Researcher: The site on this target, the putative mRNA interferase YoeB from Herbaspirillum, mixes exposed hydrophobic side chains with charges of both signs. An antibody has to cover the greasy parts without leaving a buried charge unpaired. These are the sequences.

Target: MKLLMTPMAQEDFAFWRRQDGELARRIARLLRRLRDGDSLPAQQVSALPLRLQGLSSVRLNAEHRLVFERLRGRIVVHQCRFHY

Starting antibody Fv: VH: EVQLQESGPSLVKPSQTLSLTCSVTGDSITSLLWSWIRKFPGNKLEYMGYIYSMGRKYYHPSLKSRISITRDTSKNQYYLQLNSVTTEDTATYYCARGEFEYWGQGTSVTVSS VL: DIVLTQSPATLSVTPGDSVSLSCRASQSVGEFLHWYQQKSHESPRLLIKYADDLDSGIPSRFSGSGSGTDFTLSINSVETEDFGMYFCQQQSPLVFTFGGGTKLEIK

The two are predicted to dock like this:
């Protein structure tokens, strides 16, 4: 499974690496699990509202989500900061 | 489905400010990237900039001194301002979402005396 | 800035021909290269994202290939509706740029 991070997702991750190393490490572990094709617990993954079709989110904490899209042979991470 | 619609003047005089509105239906502008792109005579496309979650912005370096992108989430609209225009700013202006899977129809702007 | 060079500038073909359009980047863009079609008086339409992933609703006669600096858009058996401009676009973290375009026209 190939993992791609959009420019915004890369900036979000860089922000966390500077501001909250613990959260950055949690995001890094999540990215590895997505890349390796590991299943995530269903209670941690939510479909976004219908108007954002095809996207999924993982709760990072109360304020922040990681938003991603599964494509054929690829995972695309769109953001990992802020909430929908 | 997601729809974007540009609106604003079709003619602007040199040295004035060009102001355009993108009205969005079918999606909230509080998520993903919401961009402005323009096409010059001769079919050259230029990415201008975006607004993102929490109002974060990016402007192409060549425009940074003259451009402003803002939004009004209560109206689900975002805006382009381009200051001190010249005839070289004559173009069709588009708004677009995300990785440009949704585009507005475009609005033609002429800068002329 | 990353420069995208598209070739040829114009390609004249007969419906039914198969064609390939080239996009070359001045620096590696990995797989962050997208292709758009724009017909006269229409907005651009996304065809291919991330070098080779066909967008939803795009006919299967379109395909993309490449990574790094050399990318190709292929159209198998051109149809009359396919004539128009084709642009590539790179998605660098700091600066997004478009190629100069290839005009696909009827011979």
């Amino acid at each position: 499974m190939k993992l791609l991070m959009t420019p915004m997702a890369q900036e979000d991750f860089a922000f966390w690496r500077r501001q909250d190393g613990e959260l950055a490490r949690r995001i890094a572990r999540l990215l590895r699990r997505l890349r390796d094709g590991d299943s995530l617990p269903a209670q941690q993954v939510s479909a976004l509202p219908l108007r954002l079709q095809g996207l999924s989110s993982v709760r990072l904490n109360a304020e922040h989500r990681l938003v991603f899209e599964r494509l054929r042979g690829r995972i695309v991470v769109h953001q990992c900061r802020f909430h929908y | 489905e997601v729809q974007l619609q540009e609106s604003g003047p079709s003619l602007v005089k040199p040295s004035q400010t060009l102001s355009l509105t993108c009205s969005v239906t079918g999606d909230s502008i509080t998520s993903l990237l919401w961009s402005w792109i323009r096409k010059f005579p001769g079919n050259k496309l230029e990415y201008m900039g975006y607004i993102y979650s929490m109002g974060r912005k990016y402007y192409h370096p060549s425009l940074k001194s003259r451009i402003s992108i803002t939004r009004d989430t209560s109206k689900n609209q975002y805006y382009l301002q381009l200051n001190s225009v010249t005839t070289e700013d004559t173009a069709t202006y588009y708004c677009a979402r995300g990785e440009f899977e949704y585009w507005g129809q475009g609005t033609s702007v002429t800068v002329s005396s | 800035d990353i420069v995208l060079t598209q070739s040829p500038a114009t390609l004249s073909v007969t419906p039914g021909d198969s064609v390939s359009l080239s996009c070359r980047a001045s620096q590696s863009v990995g797989e962050f290269l997208h292709w758009y079609q724009q017909k006269s008086h229409e907005s651009p339409r996304l065809l291919i994202k991330y070098a080779d992933d066909l967008d939803s609703g795009i006919p299967s006669r379109f395909s993309g290939s490449g990574s790094g600096t050399d990318f190709t858009l292929s159209i198998n058996s051109v149809e009359t509706e396919d004539f128009g401009m084709y642009f590539c676009q790179q998605q660098s973290p700091l600066v997004f740029t478009f190629g100069g375009g290839t005009k696909l026209e009827i011979k």

Modeller: The structures and binding outcomes are all predictions from modelled complexes, not measurements. Numbering runs sequentially along each chain. HC and LC mark the antibody's heavy and light chains, and unprefixed residues belong to the target.

At the start, the HC loops lie against helix residues M8 and D12 and against L55, Q79, F82 and Y84. The LC covers the stretch from L4 to P7, along with L71 and V76, and pairs charges with K2, E69 and R74.

Researcher: The first trial is HC L32W/R56D, in CDR-H1 and CDR-H2. What happens?

Modeller: The modelled interaction gets weaker, and the new side chains cannot be placed reliably. HC L32 originally rests on L55, while HC R56 lies on F82 and forms a salt bridge with D12. Tryptophan may be too bulky, or aspartate may repel D12.

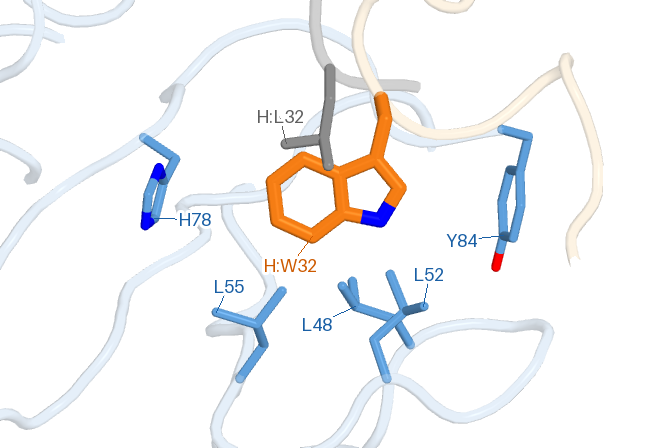
HC L32W near target L52, L55 and H78, with the old side chain gray, the new one orange and target residues blue. The close-ups each come from a single predicted structure, whose polar contacts are dashed; the description keeps to bonds found in a majority of the models.

Researcher: What about HC Y52L with LC D53S, in each chain's second CDR?

Modeller: The prediction is essentially unchanged, so the starting design stays. Leucine keeps the tyrosine's contact with M8 but lets go of Q79, and the serine trades L71 packing for a hydrogen bond to R74. HC R56 loses its D12 salt bridge but also escapes the like charge of R81, so gains and losses may cancel.

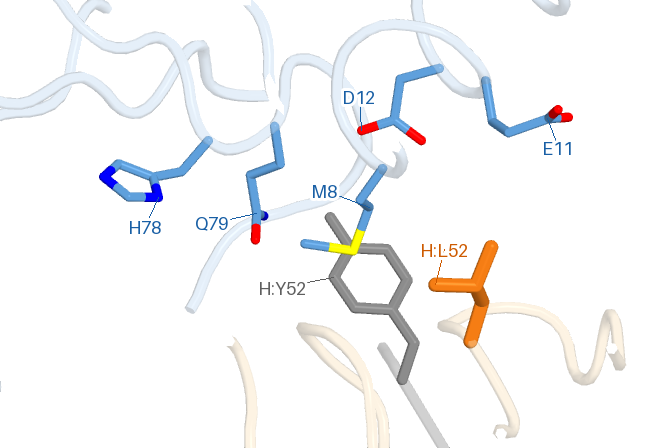
HC Y52L with target M8, H78 and Q79.

Researcher: And LC E31Q/D53L, in CDR-L1 and CDR-L2?

Modeller: This pair strengthens the modelled interaction and becomes the best design so far. LC 31 exchanges salt bridges with K2 and R74 for a hydrogen bond to K2. At LC 53, leucine packs against both L71 and R74, although LC Y50 loses a backbone hydrogen bond with R74. Leucine plausibly suits the greasy L71 better than a carboxylate does, but neither substitution is tested alone.

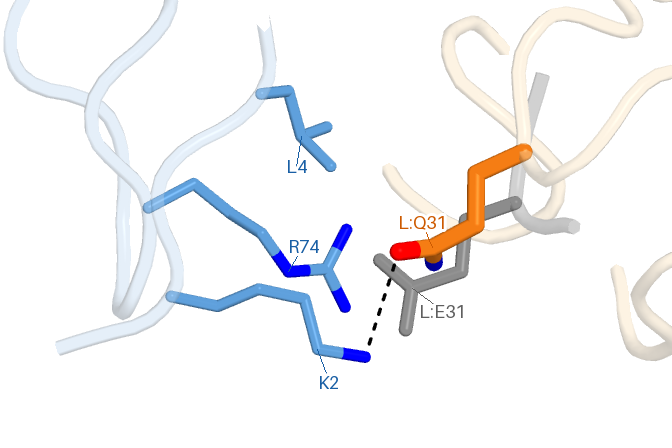
LC E31Q with target K2, L4 and R74.

Researcher: On that design, how does HC Y50V with LC Y50R/D52F fare?

Modeller: The modelled interaction becomes much weaker, with no dependable pose. The substitutions remove HC Y50 from M8, the LC Y50 ring from L4, L71 and V76, and the LC D52 salt bridge from R74. Arginine probably fits poorly on a hydrophobic patch beside another arginine.

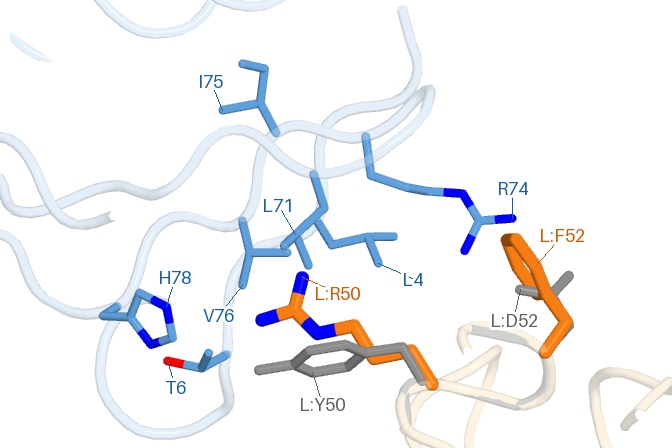
LC Y50R/D52F, laid onto the earlier design's pose, with target L4, L71, R74 and V76.

Researcher: Next is HC G26W with LC Q31Y/F32W, all in the first CDRs.

Modeller: Predicted binding weakens, and the geometry is uncertain. Beforehand, HC G26 only grazes R51, LC Q31 hydrogen-bonds to K2, and LC F32 lies along L4 through P7. Larger rings may crowd these positions, but no single one can be blamed.

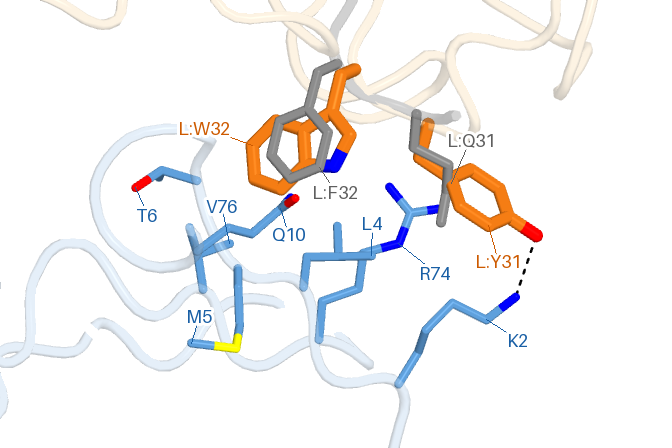
LC Q31Y/F32W with target K2, L4, M5 and T6.

Researcher: What comes of HC S53D with LC Q31L/Y50F?

Modeller: The result is a weaker modelled interaction, again without a trustworthy structure. Leucine cannot make LC Q31's hydrogen bond to K2, phenylalanine drops the LC Y50 hydroxyl, and aspartate adds charge where HC S53 skims Q79 and Y84. Any of these could matter.

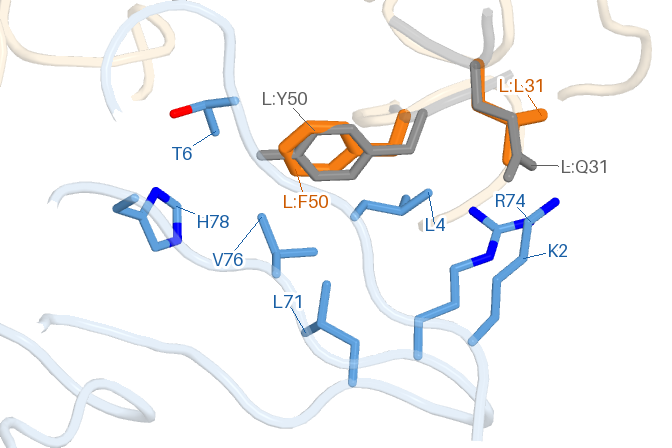
LC Q31L/Y50F with target K2, L4, L71 and V76.

Researcher: And HC S53D with LC F32W/S92R, reaching into CDR-L3?

Modeller: Here the modelled interaction weakens sharply, and the complex has no reliable arrangement. LC F32 and LC S92 both start near P7, so enlarging them together may cause crowding. HC S53D and LC F32W each recur from weaker variants, which makes them suspects only.

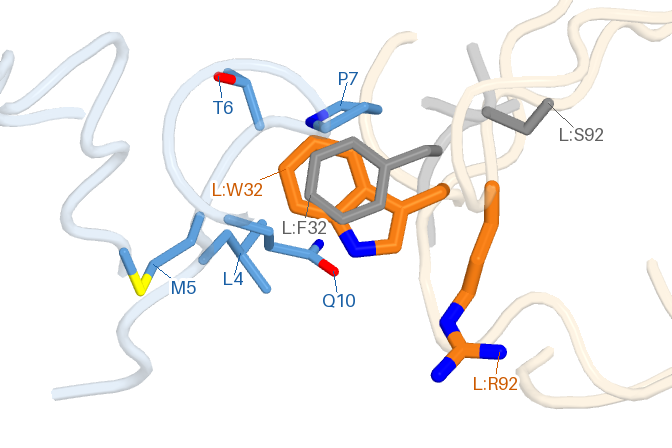
LC F32W/S92R with target M5, T6 and P7.

Researcher: How about HC M54D/E101D with LC Q91A?

Modeller: The modelled interaction gets stronger, and all three are carried forward. HC D54 still lies against F82, HC 101 has no lasting target contact either way, and alanine at LC 91 largely withdraws from P7. The visible gains are elsewhere: HC Y52 hydrogen-bonds to the H78 backbone, HC S53 bonds to Q79, and LC Y50 recovers its bond with R74. The shorter side chains may let the loops settle better.

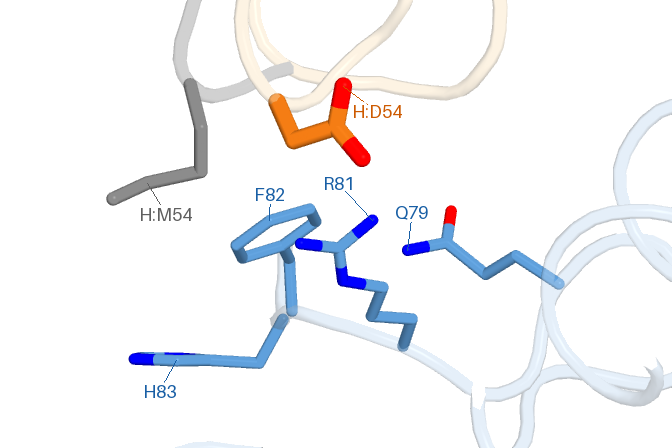
HC M54D with target Q79, R81 and F82.

Researcher: What do HC S53L and LC S92A do?

Modeller: Together they give a stronger modelled interaction and the new best design so far. HC 53 gives up its hydrogen bond to Q79 and packs on Y84, while neighbouring HC D54 takes over the Q79 bond. LC 92 still only brushes P7. The likely benefit is added hydrophobic contact with Q79 still satisfied, though the alanine may contribute.

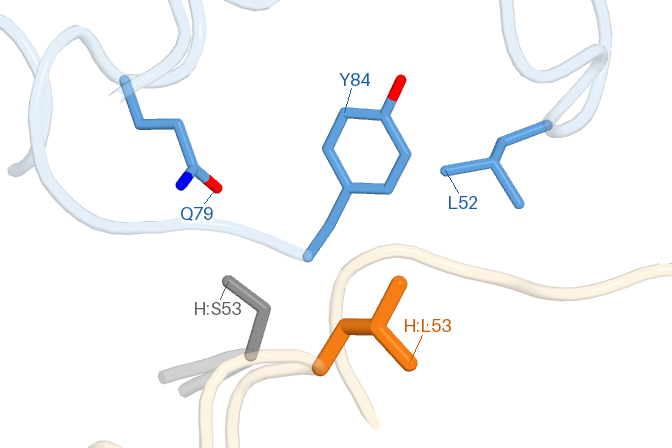
HC S53L with target L52, Q79 and Y84.

Researcher: Then HC Y58L with LC Y50N, replacing a tyrosine in each chain?

Modeller: Predicted binding is far weaker. HC 58 loses its contact with M8. Asparagine at LC 50 reaches only L4, giving up L71, V76 and the bond with R74. A small polar side chain apparently cannot cover that patch as the ring does, though the M8 loss may share the blame.

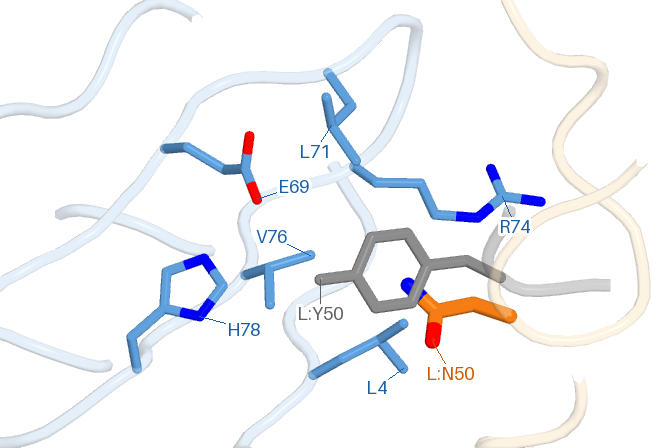
LC Y50N with target L4, L71, R74 and V76.

Researcher: What about LC P93S/L94R, both in CDR-L3?

Modeller: The modelled interaction strengthens, so both join the best design so far. LC 93 remains at the fringe of P7. Leucine at LC 94 touches P7, M8 and E11, whereas arginine lies along E11 and forms a salt bridge with it. Pairing that acid is the likeliest gain, although removing proline may also alter the loop, and HC T30 now packs on R51.

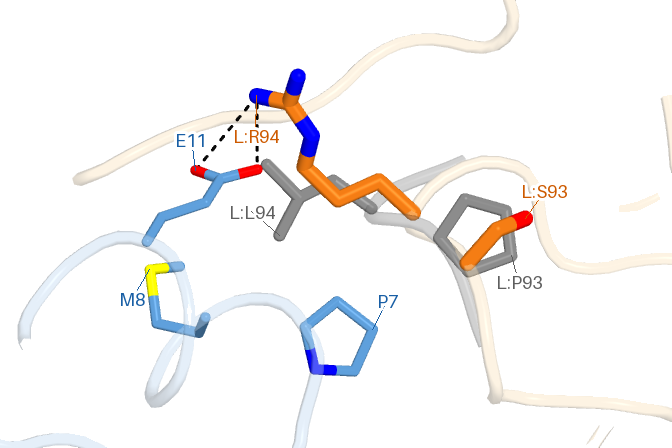
LC P93S/L94R with target P7, M8 and E11.

Researcher: How does HC R56W with LC R94N compare?

Modeller: It makes the modelled interaction much weaker. The salt bridges to D12 and E11 both disappear, and the pose shifts. Tryptophan touches M8 and H83 but leaves F82, and asparagine offers E11 only a neutral hydrogen bond. New bonds from HC D54 to H83 evidently do not compensate, suggesting that this acidic helix face prefers positive partners.

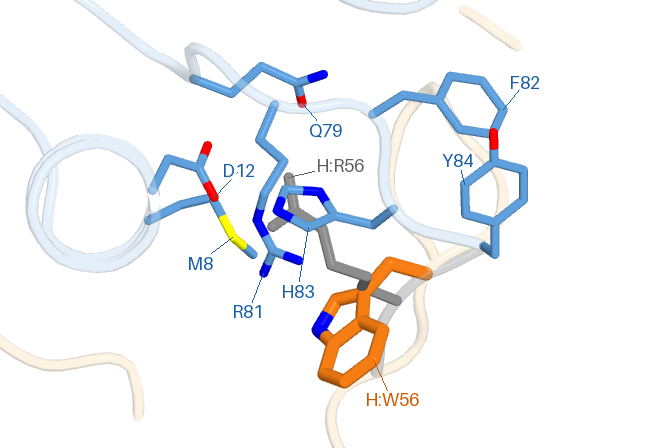
HC R56W with target M8, D12, F82 and H83.

Researcher: And HC W34I with LC F96Y?

Modeller: The modelled interaction holds about level, and neither is kept. These positions have no persistent target contact before or after, which may explain the indifference. The framework residue LC K49 gains contact with L71 to no evident effect.

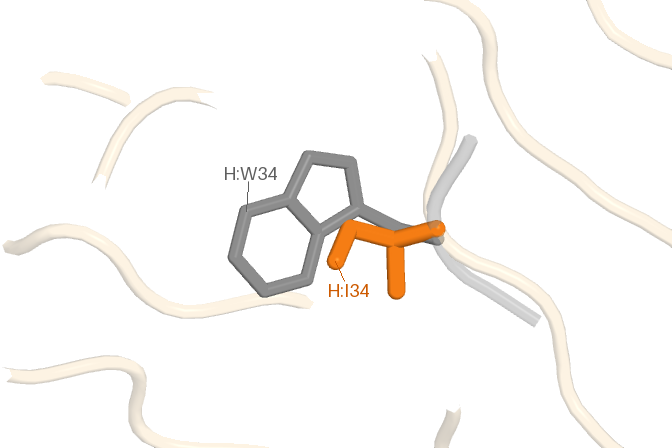
HC W34I, with no target residue close enough to draw.

Researcher: What happens with HC Y52R/D54H, both in CDR-H2?

Modeller: There is no real change in predicted strength, so the best design so far stands. The pose shifts, with arginine forming salt bridges to E11 and D12 and a hydrogen bond to the M8 backbone. However, the tyrosine's contacts with H78 and Q79 go, and histidine keeps F82 but loses the Q79 bond. The new charge pairs seem only to offset what they displace.

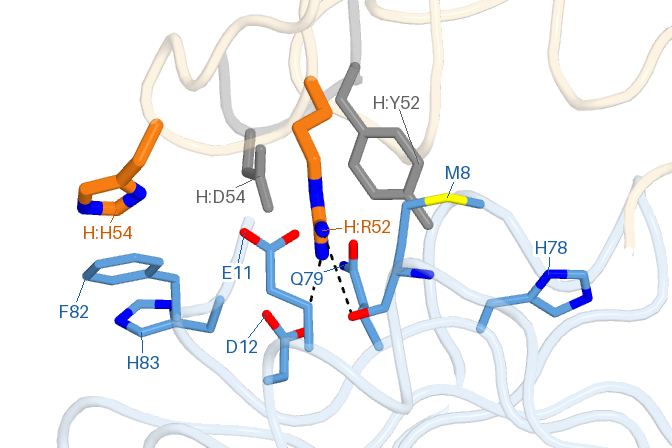
HC Y52R/D54H with target M8, E11, D12, Q79 and F82.

Researcher: Next, HC R56H with LC D52N?

Modeller: A large weakening of the modelled interaction follows. Histidine keeps M8 but loses F82 and the D12 salt bridge, while asparagine reduces the R74 salt bridge to a hydrogen bond. Several HC contacts with R51 and H78 also vanish. The lost charge pairs are the probable cause, and a new one between LC K49 and E69 does not make up for them.

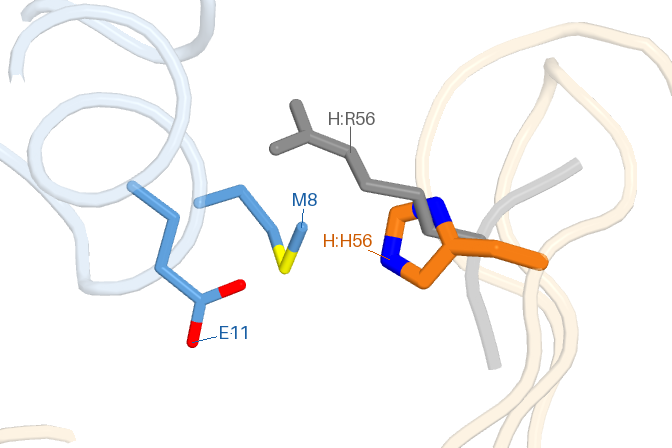
HC R56H with target M8 and E11, the old binder laid onto the new pose.

Researcher: What of HC T30S/Y52F?

Modeller: Predicted binding stays much the same, and the pair is not adopted. Serine loses the threonine's packing and hydrogen bond at R51. Phenylalanine still packs on M8 and Q79 but cannot bond to the H78 backbone. Those hydrogen bonds therefore look dispensable.

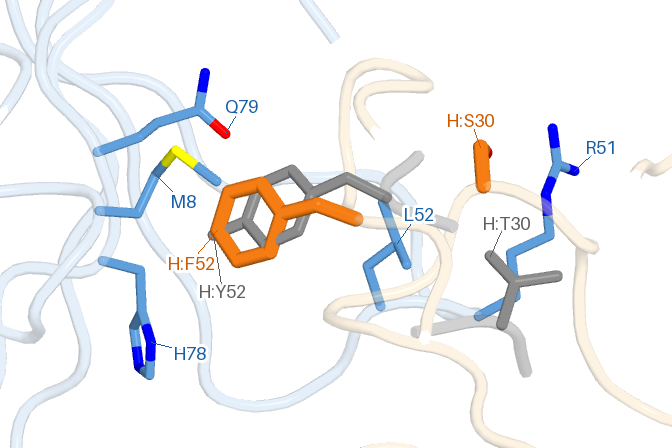
HC T30S/Y52F with target M8, R51, H78 and Q79.

Researcher: And HC S28I/I29L, in CDR-H1?

Modeller: These leave the modelled interaction roughly where it is, so neither is retained. HC 28 only skims R51 with either side chain, and leucine at HC 29 gains contact with L50. Extra hydrophobic contact at this edge seems to add little.

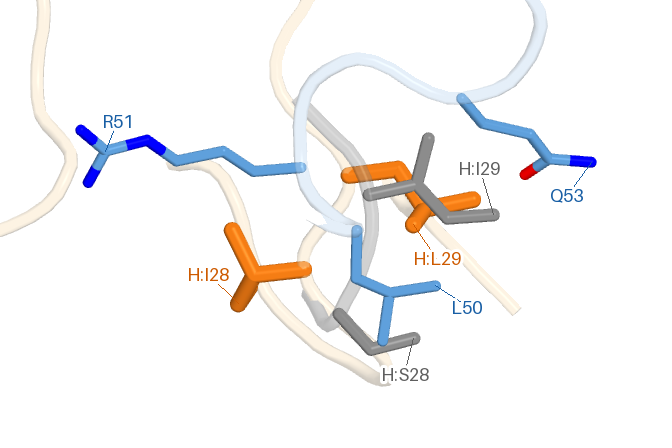
HC S28I/I29L with target L50, R51 and Q53.

Researcher: How does HC Y52L with LC D52Q fare?

Modeller: The modelled interaction gets weaker. Leucine keeps M8 but loses Q79 and H78, and glutamine replaces the R74 salt bridge with a hydrogen bond. HC Y52L is tolerated in the earlier trial, which points toward the lost charge, although the background and accompanying substitution differ.

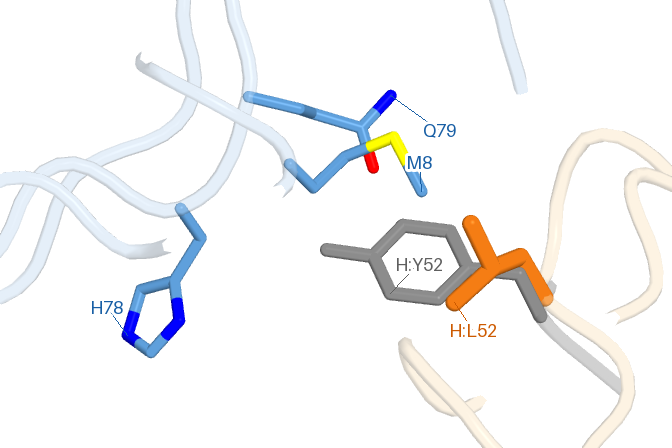
HC Y52L with target M8, H78 and Q79.

Researcher: Which design is best overall?

Modeller: The one carrying HC S53L/M54D/E101D and LC E31Q/D53L/Q91A/S92A/P93S/L94R. Its modelled interaction is far stronger than the starting design's, and its interface is predicted with confidence.

Final design: VH: EVQLQESGPSLVKPSQTLSLTCSVTGDSITSLLWSWIRKFPGNKLEYMGYIYLDGRKYYHPSLKSRISITRDTSKNQYYLQLNSVTTEDTATYYCARGEFDYWGQGTSVTVSS VL: DIVLTQSPATLSVTPGDSVSLSCRASQSVGQFLHWYQQKSHESPRLLIKYADLLDSGIPSRFSGSGSGTDFTLSINSVETEDFGMYFCQQAASRVFTFGGGTKLEIK

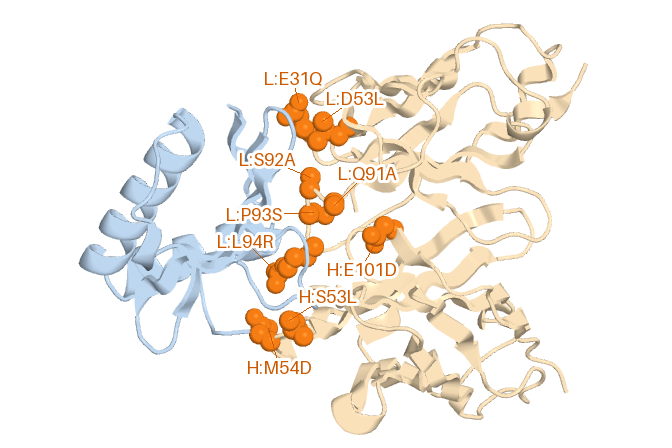
The final complex, with the target pale blue, the binder pale orange and side chains that differ from the start as orange spheres.

Researcher: So what does this target want from a binder?

Modeller: The predictions favor hydrophobic cover with well-placed charges around it. The charges are arginine at HC 56 for D12, arginine at LC 94 for E11, and aspartate at LC 52 for R74. The cover comes from LC Y50 over L4, L71 and V76, LC F32 along L4 to T6, and leucines at LC 53 by L71, HC 53 by L52 and Y84, and HC 32 by L55.

HC 52 is more forgiving, with tyrosine or phenylalanine packing on M8 and Q79, while HC D54 gives Q79 a polar partner. The positions tried from HC 28 to 30 appear to matter little.

The predictions disfavor removing those charges, replacing LC Y50, putting tryptophan at position 32 of either chain, and placing aspartate at HC 53. Since every trial combines substitutions, each of these preferences is an inference.